Biochemist: What is the target, and what does the starting design look like?

Structural biologist: The target is an NR LBD domain-containing protein from Rhabditida, possibly just one domain of it. The binder is a 124-residue nanobody, numbered sequentially rather than by an antibody scheme. Nothing here has been made or assayed; structures and binding effects alike are predictions.

Target: MGREKDVSTRLIRPTIPEFDISRLLLFVERWDPDWEHDASIKIFDEGIAQYMLTDIESHYKYMAALILSKPSLRCRLVDKEPDDILDAEGNRITLVRRFRPAFV

Starting nanobody: QVKLEESGGGSVQTGGSLRLTCAASGRTSRLYTMGWFRQAPGKEREFVSGIDLIMGTTGYADSVKGRFTISRDNAKNTVDLQMNSLKPEDTAIYYCAARHSMKIARDPEKYNYWGQGTQVTVSS

This is the structural model for those sequences.
């Protein structure tokens, strides 16, 4: 139900600390052109023209979009900033916040 | 086009195991989900298990959780269903299905391609 928005890929940031390279390459190899425009990439508006990715699938689509040199993506804005993200196995990943963990 | 071919069906006694394989061929680069449905005589086709071919996420019907395991081999374009601790109520024709979406759907009408089916019979 959230609002859709075209967002420059420069304004979107990942929030997980590492990526499975084999999975990322599959997203690139099997890229669906619809992913650029179907608002399946979910983001949260952090203010100051910056957006955080909010789930594991969105992270891989975003990173594949960067590899494929997409300048912007149609995204879905979610209302609630997530505290963690579930990986593909259902385990919780602590998000990398706007600043490095040294502020914790 | 995409062609799905099931194999590995057969007859086993209660408590036995079977491994089904579904091989996809043709234009498979846009297949994102594969799964298994089954249909027993006089019943509607029901979801058994599914897998997201890219993320590896799996789903299972409650009746098979803990007994069946779905896996994929993207290099071979195959999906396997390992069926353990089989019961007479698992007797059915098992169908492989494939979908252009990464979401595992339990509704058979969401699937774009279907195999011909393979018989699994579990005797007492």
């Amino acid at each position: 139900m959230g609002r859709e928005k075209d967002v420059s890929t420069r304004l979107i940031r990942p929030t997980i600390p590492e990526f499975d390279i084999s999975r990322l390459l599959l997203f690139v190899e099997r890229w669906d052109p619809d992913w650029e425009h179907d608002a399946s990439i979910k983001i949260f508006d952090e203010g100051i023209a910056q957006y955080m990715l909010t789930d594991i699938e969105s992270h891989y689509k975003y990173m594949a979009a960067l590899i494929l040199s997409k300048p912007s993506l149609r995204c879905r804005l979610v209302d609630k900033e997530p505290d963690d993200i579930l990986d593909a196995e259902g385990n919780r990943i602590t998000l990398v916040r706007r600043f490095r963990p040294a502020f914790v | 086009q995409v062609k799905l071919e099931e194999s590995g069906g057969g007859s086993v006694q209660t408590g036995g195991s079977l491994r089904l394989t579904c091989a996809a061929s043709g234009r498979t680069s846009r297949l994102y989900t594969m799964g298994w449905f089954r249909q027993a005589p006089g019943k509607e086709r029901e979801f058994v298990s599914g897998i997201d071919l890219i993320m590896g996420t799996t789903g299972y019907a409650d009746s098979v959780k803990g007994r069946f395991t779905i896996s994929r081999d993207n290099a071979k374009n195959t999906v396997d269903l390992q069926m353990n601790s089989l019961k007479p109520e698992d007797t059915a024709i098992y169908y492989c299905a494939a979908r252009h979406s990464m979401k595992i759907a339990r509704d058979p009408e969401k699937y774009n391609y279907w195999g011909q089916g393979t018989q699994v019979t579990v005797s007492s």

Biochemist: How does it sit?

Structural biologist: All three CDRs touch a largely helical surface. In CDR1, Y32 hydrogen-bonds to the backbone of target R30 and rests on target D32 and W35. In CDR2, I54 lies against target F27, while M55 covers target R23, F27, I56 and Y60 and makes a backbone hydrogen bond to R23. In CDR3, M102 meets target F27, W35 and E57. Both chains have an R30, so I'll specify which. The best design so far is our reference.

Biochemist: The first round is R30K, Y32I and L53V. How does that variant bind compared with the reference?

Structural biologist: It is predicted to bind far more weakly, with no reliable pose. Binder R30 and L53 only graze the target, so I suspect the loss of Y32's ring and hydrogen bond, though the mutations can't be separated.

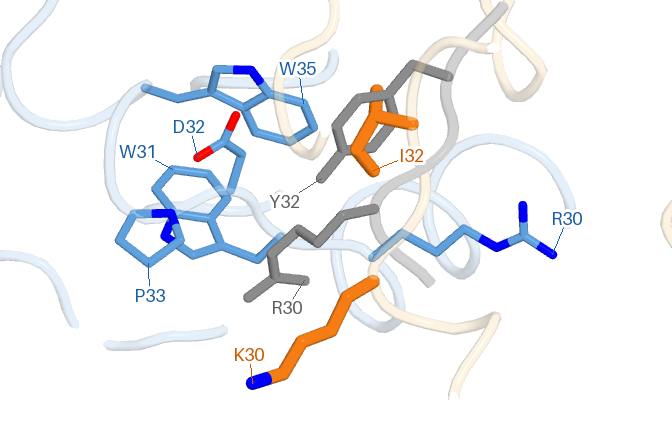
Y32I and R30K near target R30, D32 and W35, with old side chains gray, new ones orange and target residues blue. These views use one predicted model apiece and draw its polar contacts as dashes; some don't hold up in repeat predictions, and the text doesn't count them.

Biochemist: Do S29V, R30Y and Y32P, all in CDR1, gain affinity?

Structural biologist: No, predicted affinity falls sharply, and no convincing complex forms. Binder S29 only brushes target R30, but proline at 32 removes a contacting ring and may also distort the loop.

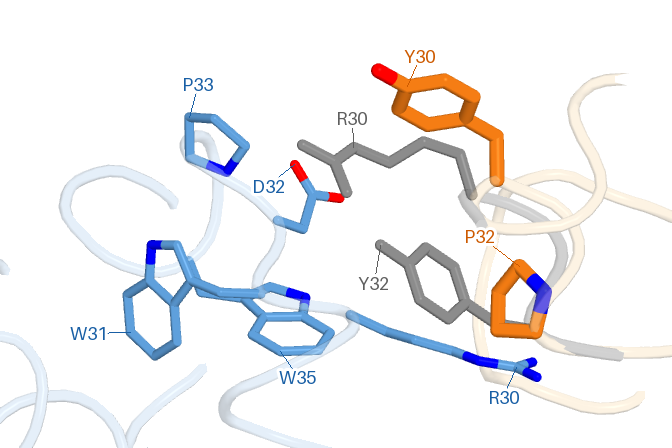
R30Y and Y32P, laid onto the reference pose, near target R30, D32 and W35.

Biochemist: Before I order R30Y, Y32N and M102K, do they hurt binding?

Structural biologist: Yes, modelled binding suffers badly, without a dependable pose. Y32 is replaced again, and lysine at 102 would bring charge to where methionine meets target F27 and W35. Either could be costly.

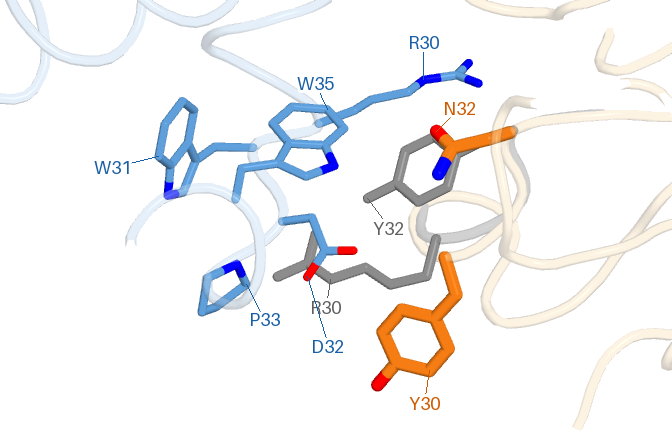
R30Y and Y32N, laid onto the reference pose, near target R30, D32 and W35.

Biochemist: How does the variant with T28N, Y32V and L53I compare?

Structural biologist: It is expected to bind much more weakly, and its placement is uncertain. Binder T28 and L53 are marginal contacts. Every variant so far loses the ring at 32, which suggests that target W35 and its neighbours favor a flat partner.

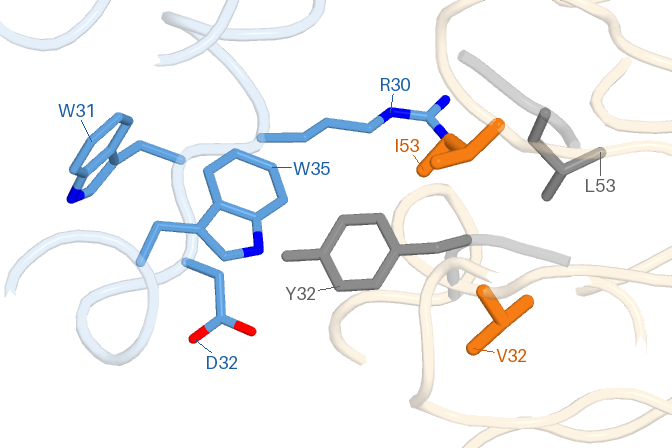
Y32V and L53I, laid onto the reference pose, near target R30, D32 and W35.

Biochemist: Is R30K with L53I and I54F a gain in affinity?

Structural biologist: Yes, predicted affinity improves greatly, and this becomes the reference. Where I54 packed only against target F27, F54 spans L26, F27, R30 and W35, plausibly because a broad ring suits that greasy, aromatic patch. Binder K30 forms a salt bridge with target D32, which the arginine only skimmed, and I53 settles against target R30. F54 makes a backbone hydrogen bond to target R23 as M55 loses its own. M55 reaches target A88, while Y32 leaves W35. The credit belongs to the set.

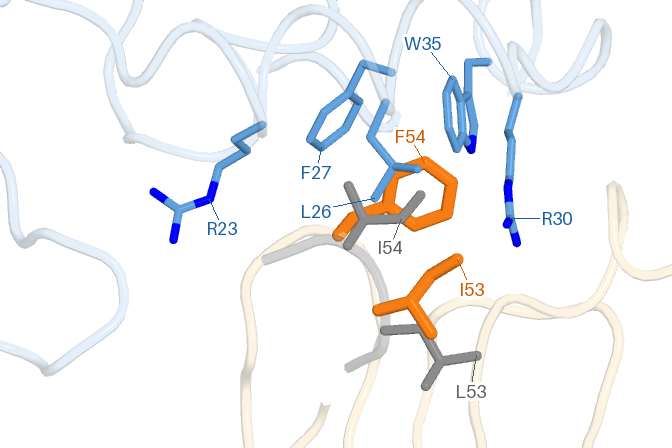
I54F and L53I near target R23, L26, F27, R30 and W35.

Biochemist: Would D52N, F54I and S101T hurt binding?

Structural biologist: Yes, computed binding suffers heavily. Binder positions 52 and 101 make no lasting contact before or after. Isoleucine at 54 keeps target L26, F27 and R30 but loses W35 and the hydrogen bond to R23, making the missing ring the likeliest cause.

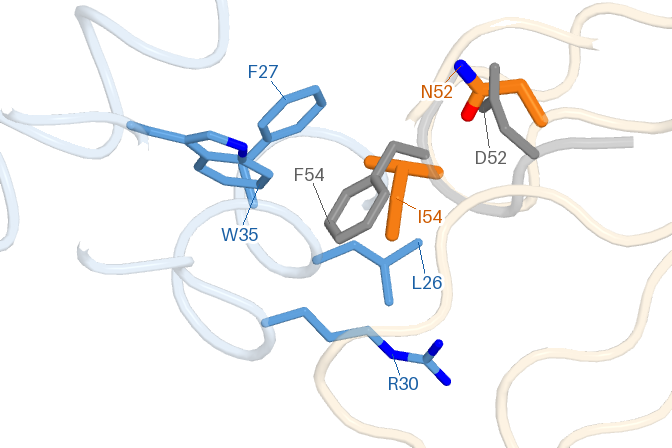
F54I and D52N, with target L26, F27, R30 and W35.

Biochemist: Describe the variant with T28M, L31V and Y32H.

Structural biologist: It is predicted to bind more tightly, so it takes over as the reference. H32 trades tyrosine's hydrogen bond to the target R30 backbone for one to target D32, and regains W35. A compact polar ring may suit an acid beside an aromatic. M28 lies along target R30, replacing threonine's backbone hydrogen bond, and V31 makes no steady contact. Binder K30 adds a salt bridge to target D34 and M55 recovers its bond to R23, although I53 eases off target R30.

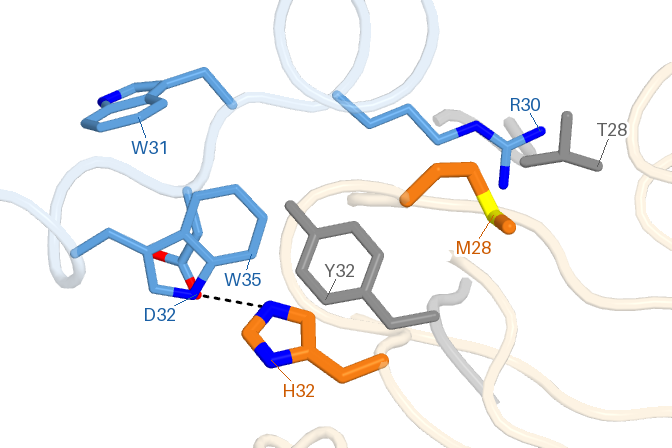
Y32H and T28M near target R30, W31, D32 and W35.

Biochemist: Do M28W, I53M and T57M raise affinity?

Structural biologist: No, they reduce predicted affinity. W28 rests on target R30 as methionine did, M53 remains marginal, and M57 in CDR2 gains packing with target A88. Binder M102 loses target K61, a contact it has in the reference, but these changes don't clearly explain the decline.

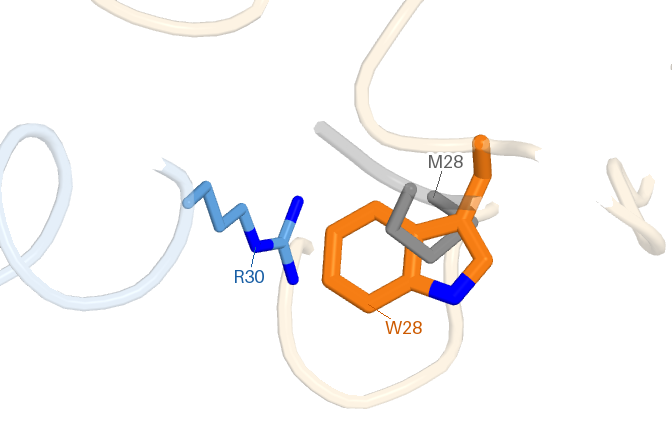
M28W beside target R30.

Biochemist: Before I order S29G, K30P and K103R, is there a cost?

Structural biologist: Yes, a large one in the predictions. Proline at binder 30 forfeits the salt bridges to target D32 and D34, and with glycine next door it may reshape CDR1. M28 slips off target R30, and F54 and M55 lose their hydrogen bonds to target R23. In CDR3, R103 avoids the lysine's closeness to like-charged target K42, without rescuing the variant.

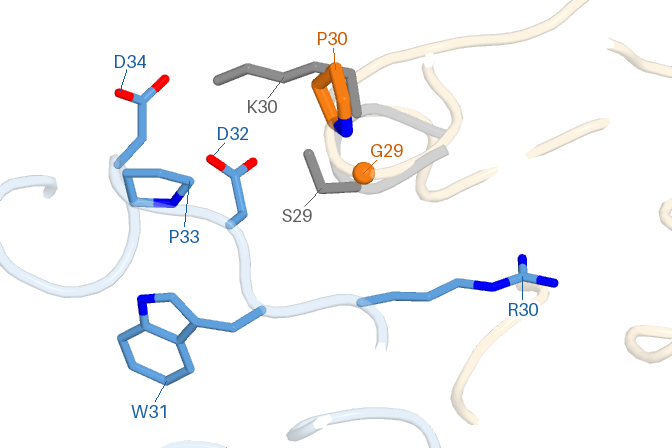
K30P and S29G near target R30, D32 and D34.

Biochemist: How do F54Q, T57N and M102Q compare with the reference?

Structural biologist: Modelled binding is far weaker, with no trustworthy pose. Binder F54 and M102 both cover target F27 and W35, and polar amides are probably poor substitutes against those rings.

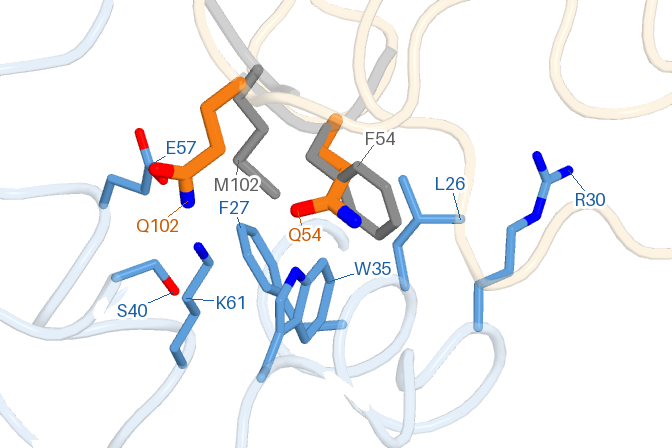
F54Q and M102Q, laid onto the reference pose, near target F27, W35, E57 and K61.

Biochemist: Is there a gain from M28A, S29G and F54H?

Structural biologist: No, expected affinity drops steeply, and the nanobody finds no clear placement. Histidine keeps a ring at 54, but a smaller, more polar one. Alanine also removes most of the side chain lying on target R30, so the blame may be shared.

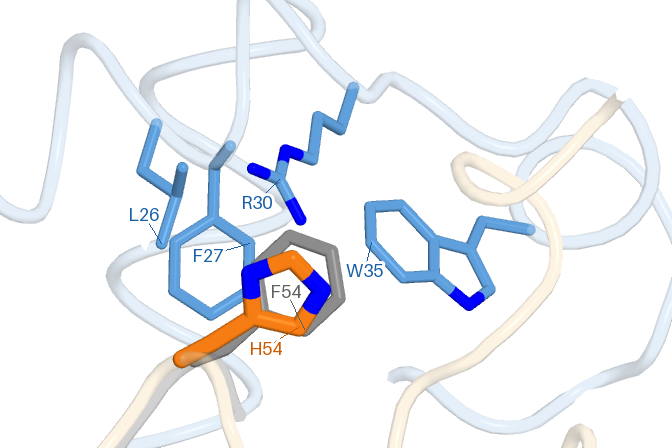
F54H, laid onto the reference pose, near target L26, F27, R30 and W35.

Biochemist: Would S29I, F54L and M55Y harm binding?

Structural biologist: Yes, severely, by prediction. Y55 keeps methionine's contacts, adds target D87 and hydrogen-bonds to the backbone of target A88, while I29 stays peripheral. But L54 gives up target L26 and the bond to R23, and binder M28, N74 and M102 all lose packing. Gains at the rim apparently can't offset a looser centre.

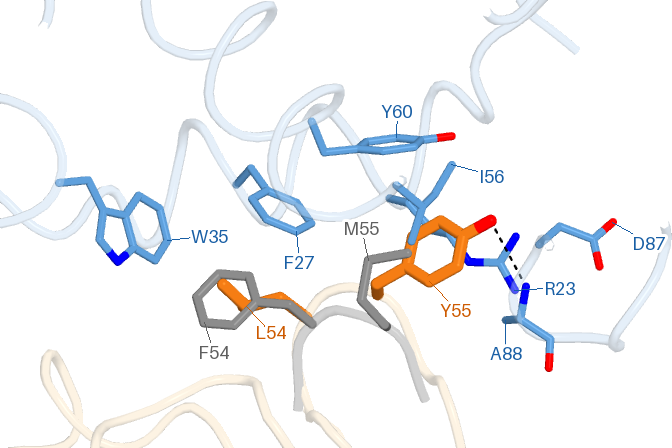
M55Y and F54L near target R23, F27, W35, D87 and A88.

Biochemist: How does the variant with S29D, K30R and F54Y bind?

Structural biologist: Far more weakly than the reference in the modelling, with no credible pose. The changes at 30 and 54 look conservative, yet arginine only grazed target D32 in the starting design, and tyrosine adds a hydroxyl to a greasy site. Aspartate at binder 29 could also repel target D32.

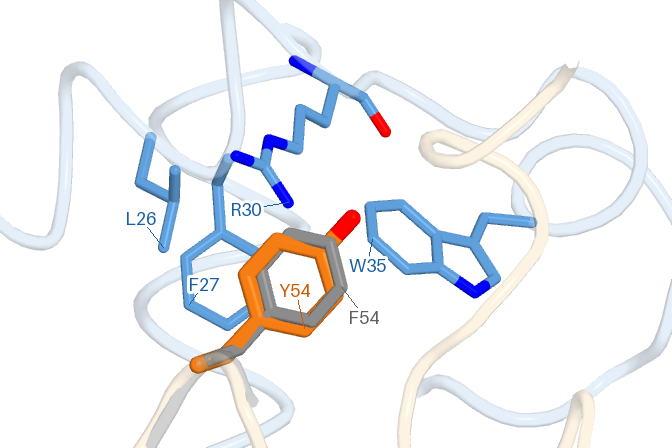
F54Y, laid onto the reference pose, near target L26, F27, R30 and W35.

Biochemist: Do M28I, H32Y and F54I improve affinity?

Structural biologist: No, computed affinity is greatly reduced. I54 holds only target L26 and F27. Y32 returns to the target R30 backbone and lets go of D32, and I28 swaps packing on target R30 for a backbone hydrogen bond. Binder K30 also loses target D34, and M102 loses W35. Undoing earlier changes seems to loosen neighbouring contacts too.

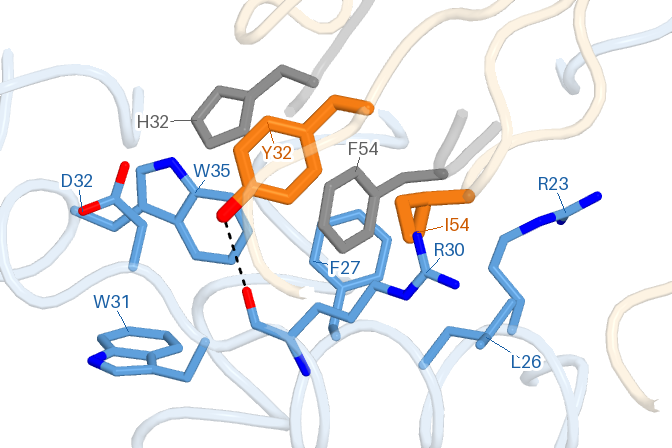
F54I and H32Y near target L26, F27, R30, D32 and W35.

Biochemist: If I order M28Y, H32F and M55Q, does binding suffer?

Structural biologist: Yes, the predicted loss is large, and no pose is convincing. Phenylalanine can't supply histidine's hydrogen bond to target D32, and glutamine is probably too polar for M55's seat on target F27, I56 and Y60.

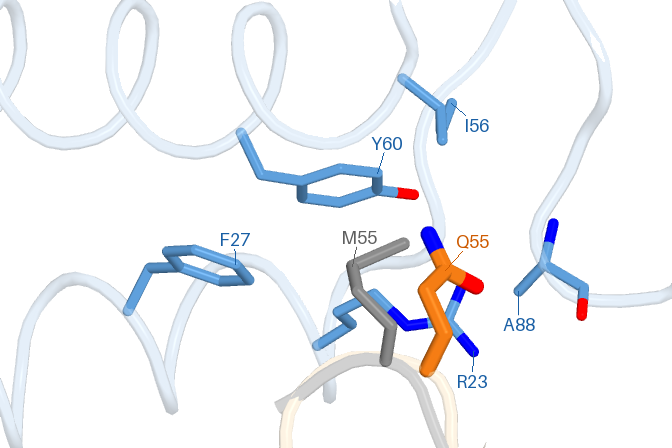
M55Q, laid onto the reference pose, near target R23, F27, I56, Y60 and A88.

Biochemist: How do M28D, M55Y and T57M fare?

Structural biologist: The variant is expected to bind much more weakly and lacks a reliable pose. Y55 and M57 have each been accommodated in other variants, so losing M28's packing on target R30 is a suspect, as is crowding between them near target A88.

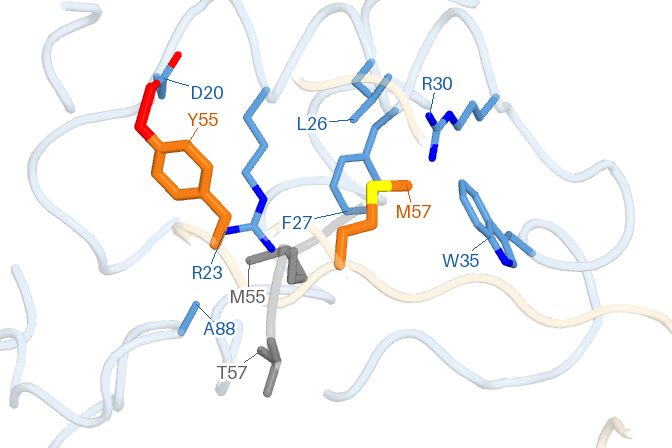
M55Y and T57M near target R23, F27 and A88.

Biochemist: Do S29D, K30H and F54V gain affinity?

Structural biologist: No, predicted affinity plunges, leaving no well-defined complex. Mostly neutral histidine is a poor stand-in for lysine beside target D32 and D34, aspartate adds negative charge nearby, and valine is probably too short to span F54's patch.

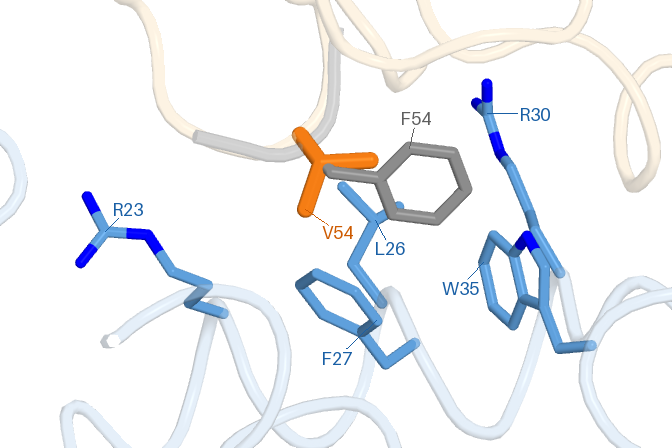
F54V, laid onto the reference pose, near target L26, F27, R30 and W35.

Biochemist: Before I order S29Y, M55Y and M102E, do they hurt?

Structural biologist: Yes, modelled binding is far worse. Y29 gains packing on target R30, D32 and P33, but Y55 loses target Y60 and the hydrogen bond to R23. E102 forms a salt bridge with target K61, yet abandons F27 and W35 and sits near like-charged E57, which looks like a poor trade.

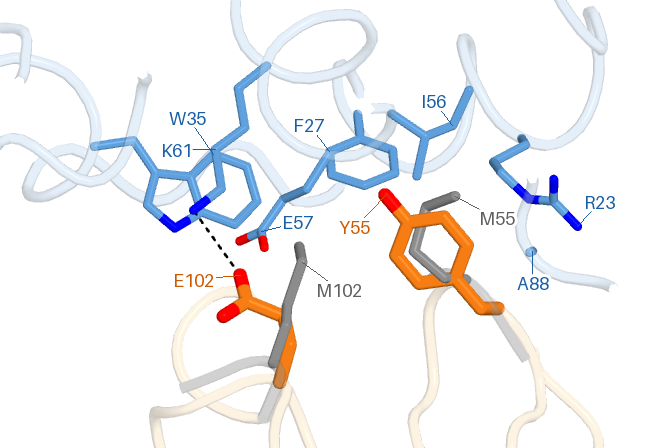
M55Y and M102E near target F27, W35, E57 and K61.

Biochemist: Which design is best overall?

Structural biologist: The one from round seven, carrying T28M, R30K, L31V, Y32H, L53I and I54F. It is predicted to bind far better than the start, with moderate confidence in its interface.

Final nanobody: QVKLEESGGGSVQTGGSLRLTCAASGRMSKVHTMGWFRQAPGKEREFVSGIDIFMGTTGYADSVKGRFTISRDNAKNTVDLQMNSLKPEDTAIYYCAARHSMKIARDPEKYNYWGQGTQVTVSS

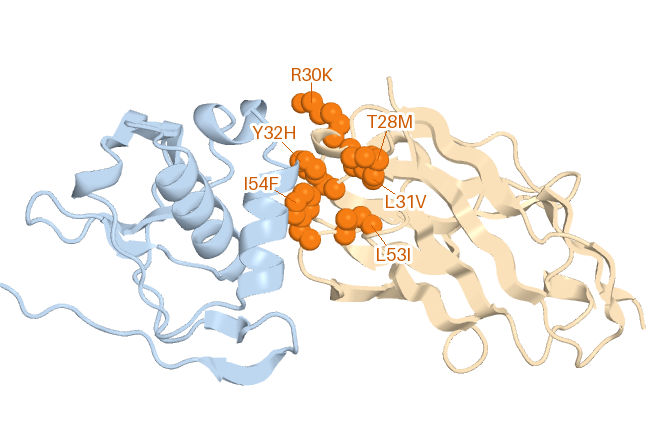
The whole final complex, with the target pale blue, the binder pale orange and side chains that differ from the start as orange spheres.

Biochemist: So what does this target want from a binder?

Structural biologist: The predictions favor nonpolar cover over target F27 and W35: phenylalanine at binder 54, flanked by flexible methionines at 55 and 102. Beside that patch, they favor lysine at binder 30 for target D32 and D34, and a hydrogen-bonding ring at 32, with histidine in the best design. Target R30 is met by binder M28 and hydrogen bonds from framework N74 and N77.

They disfavor smaller or more polar residues at 54, charged or polar ones at 102, tyrosine or glutamine at 55, losing the ring or its hydrogen bond at 32, and acids or proline in this stretch of CDR1. Since the mutations always come in groups, each preference is an inference, and F54 has the most consistent support.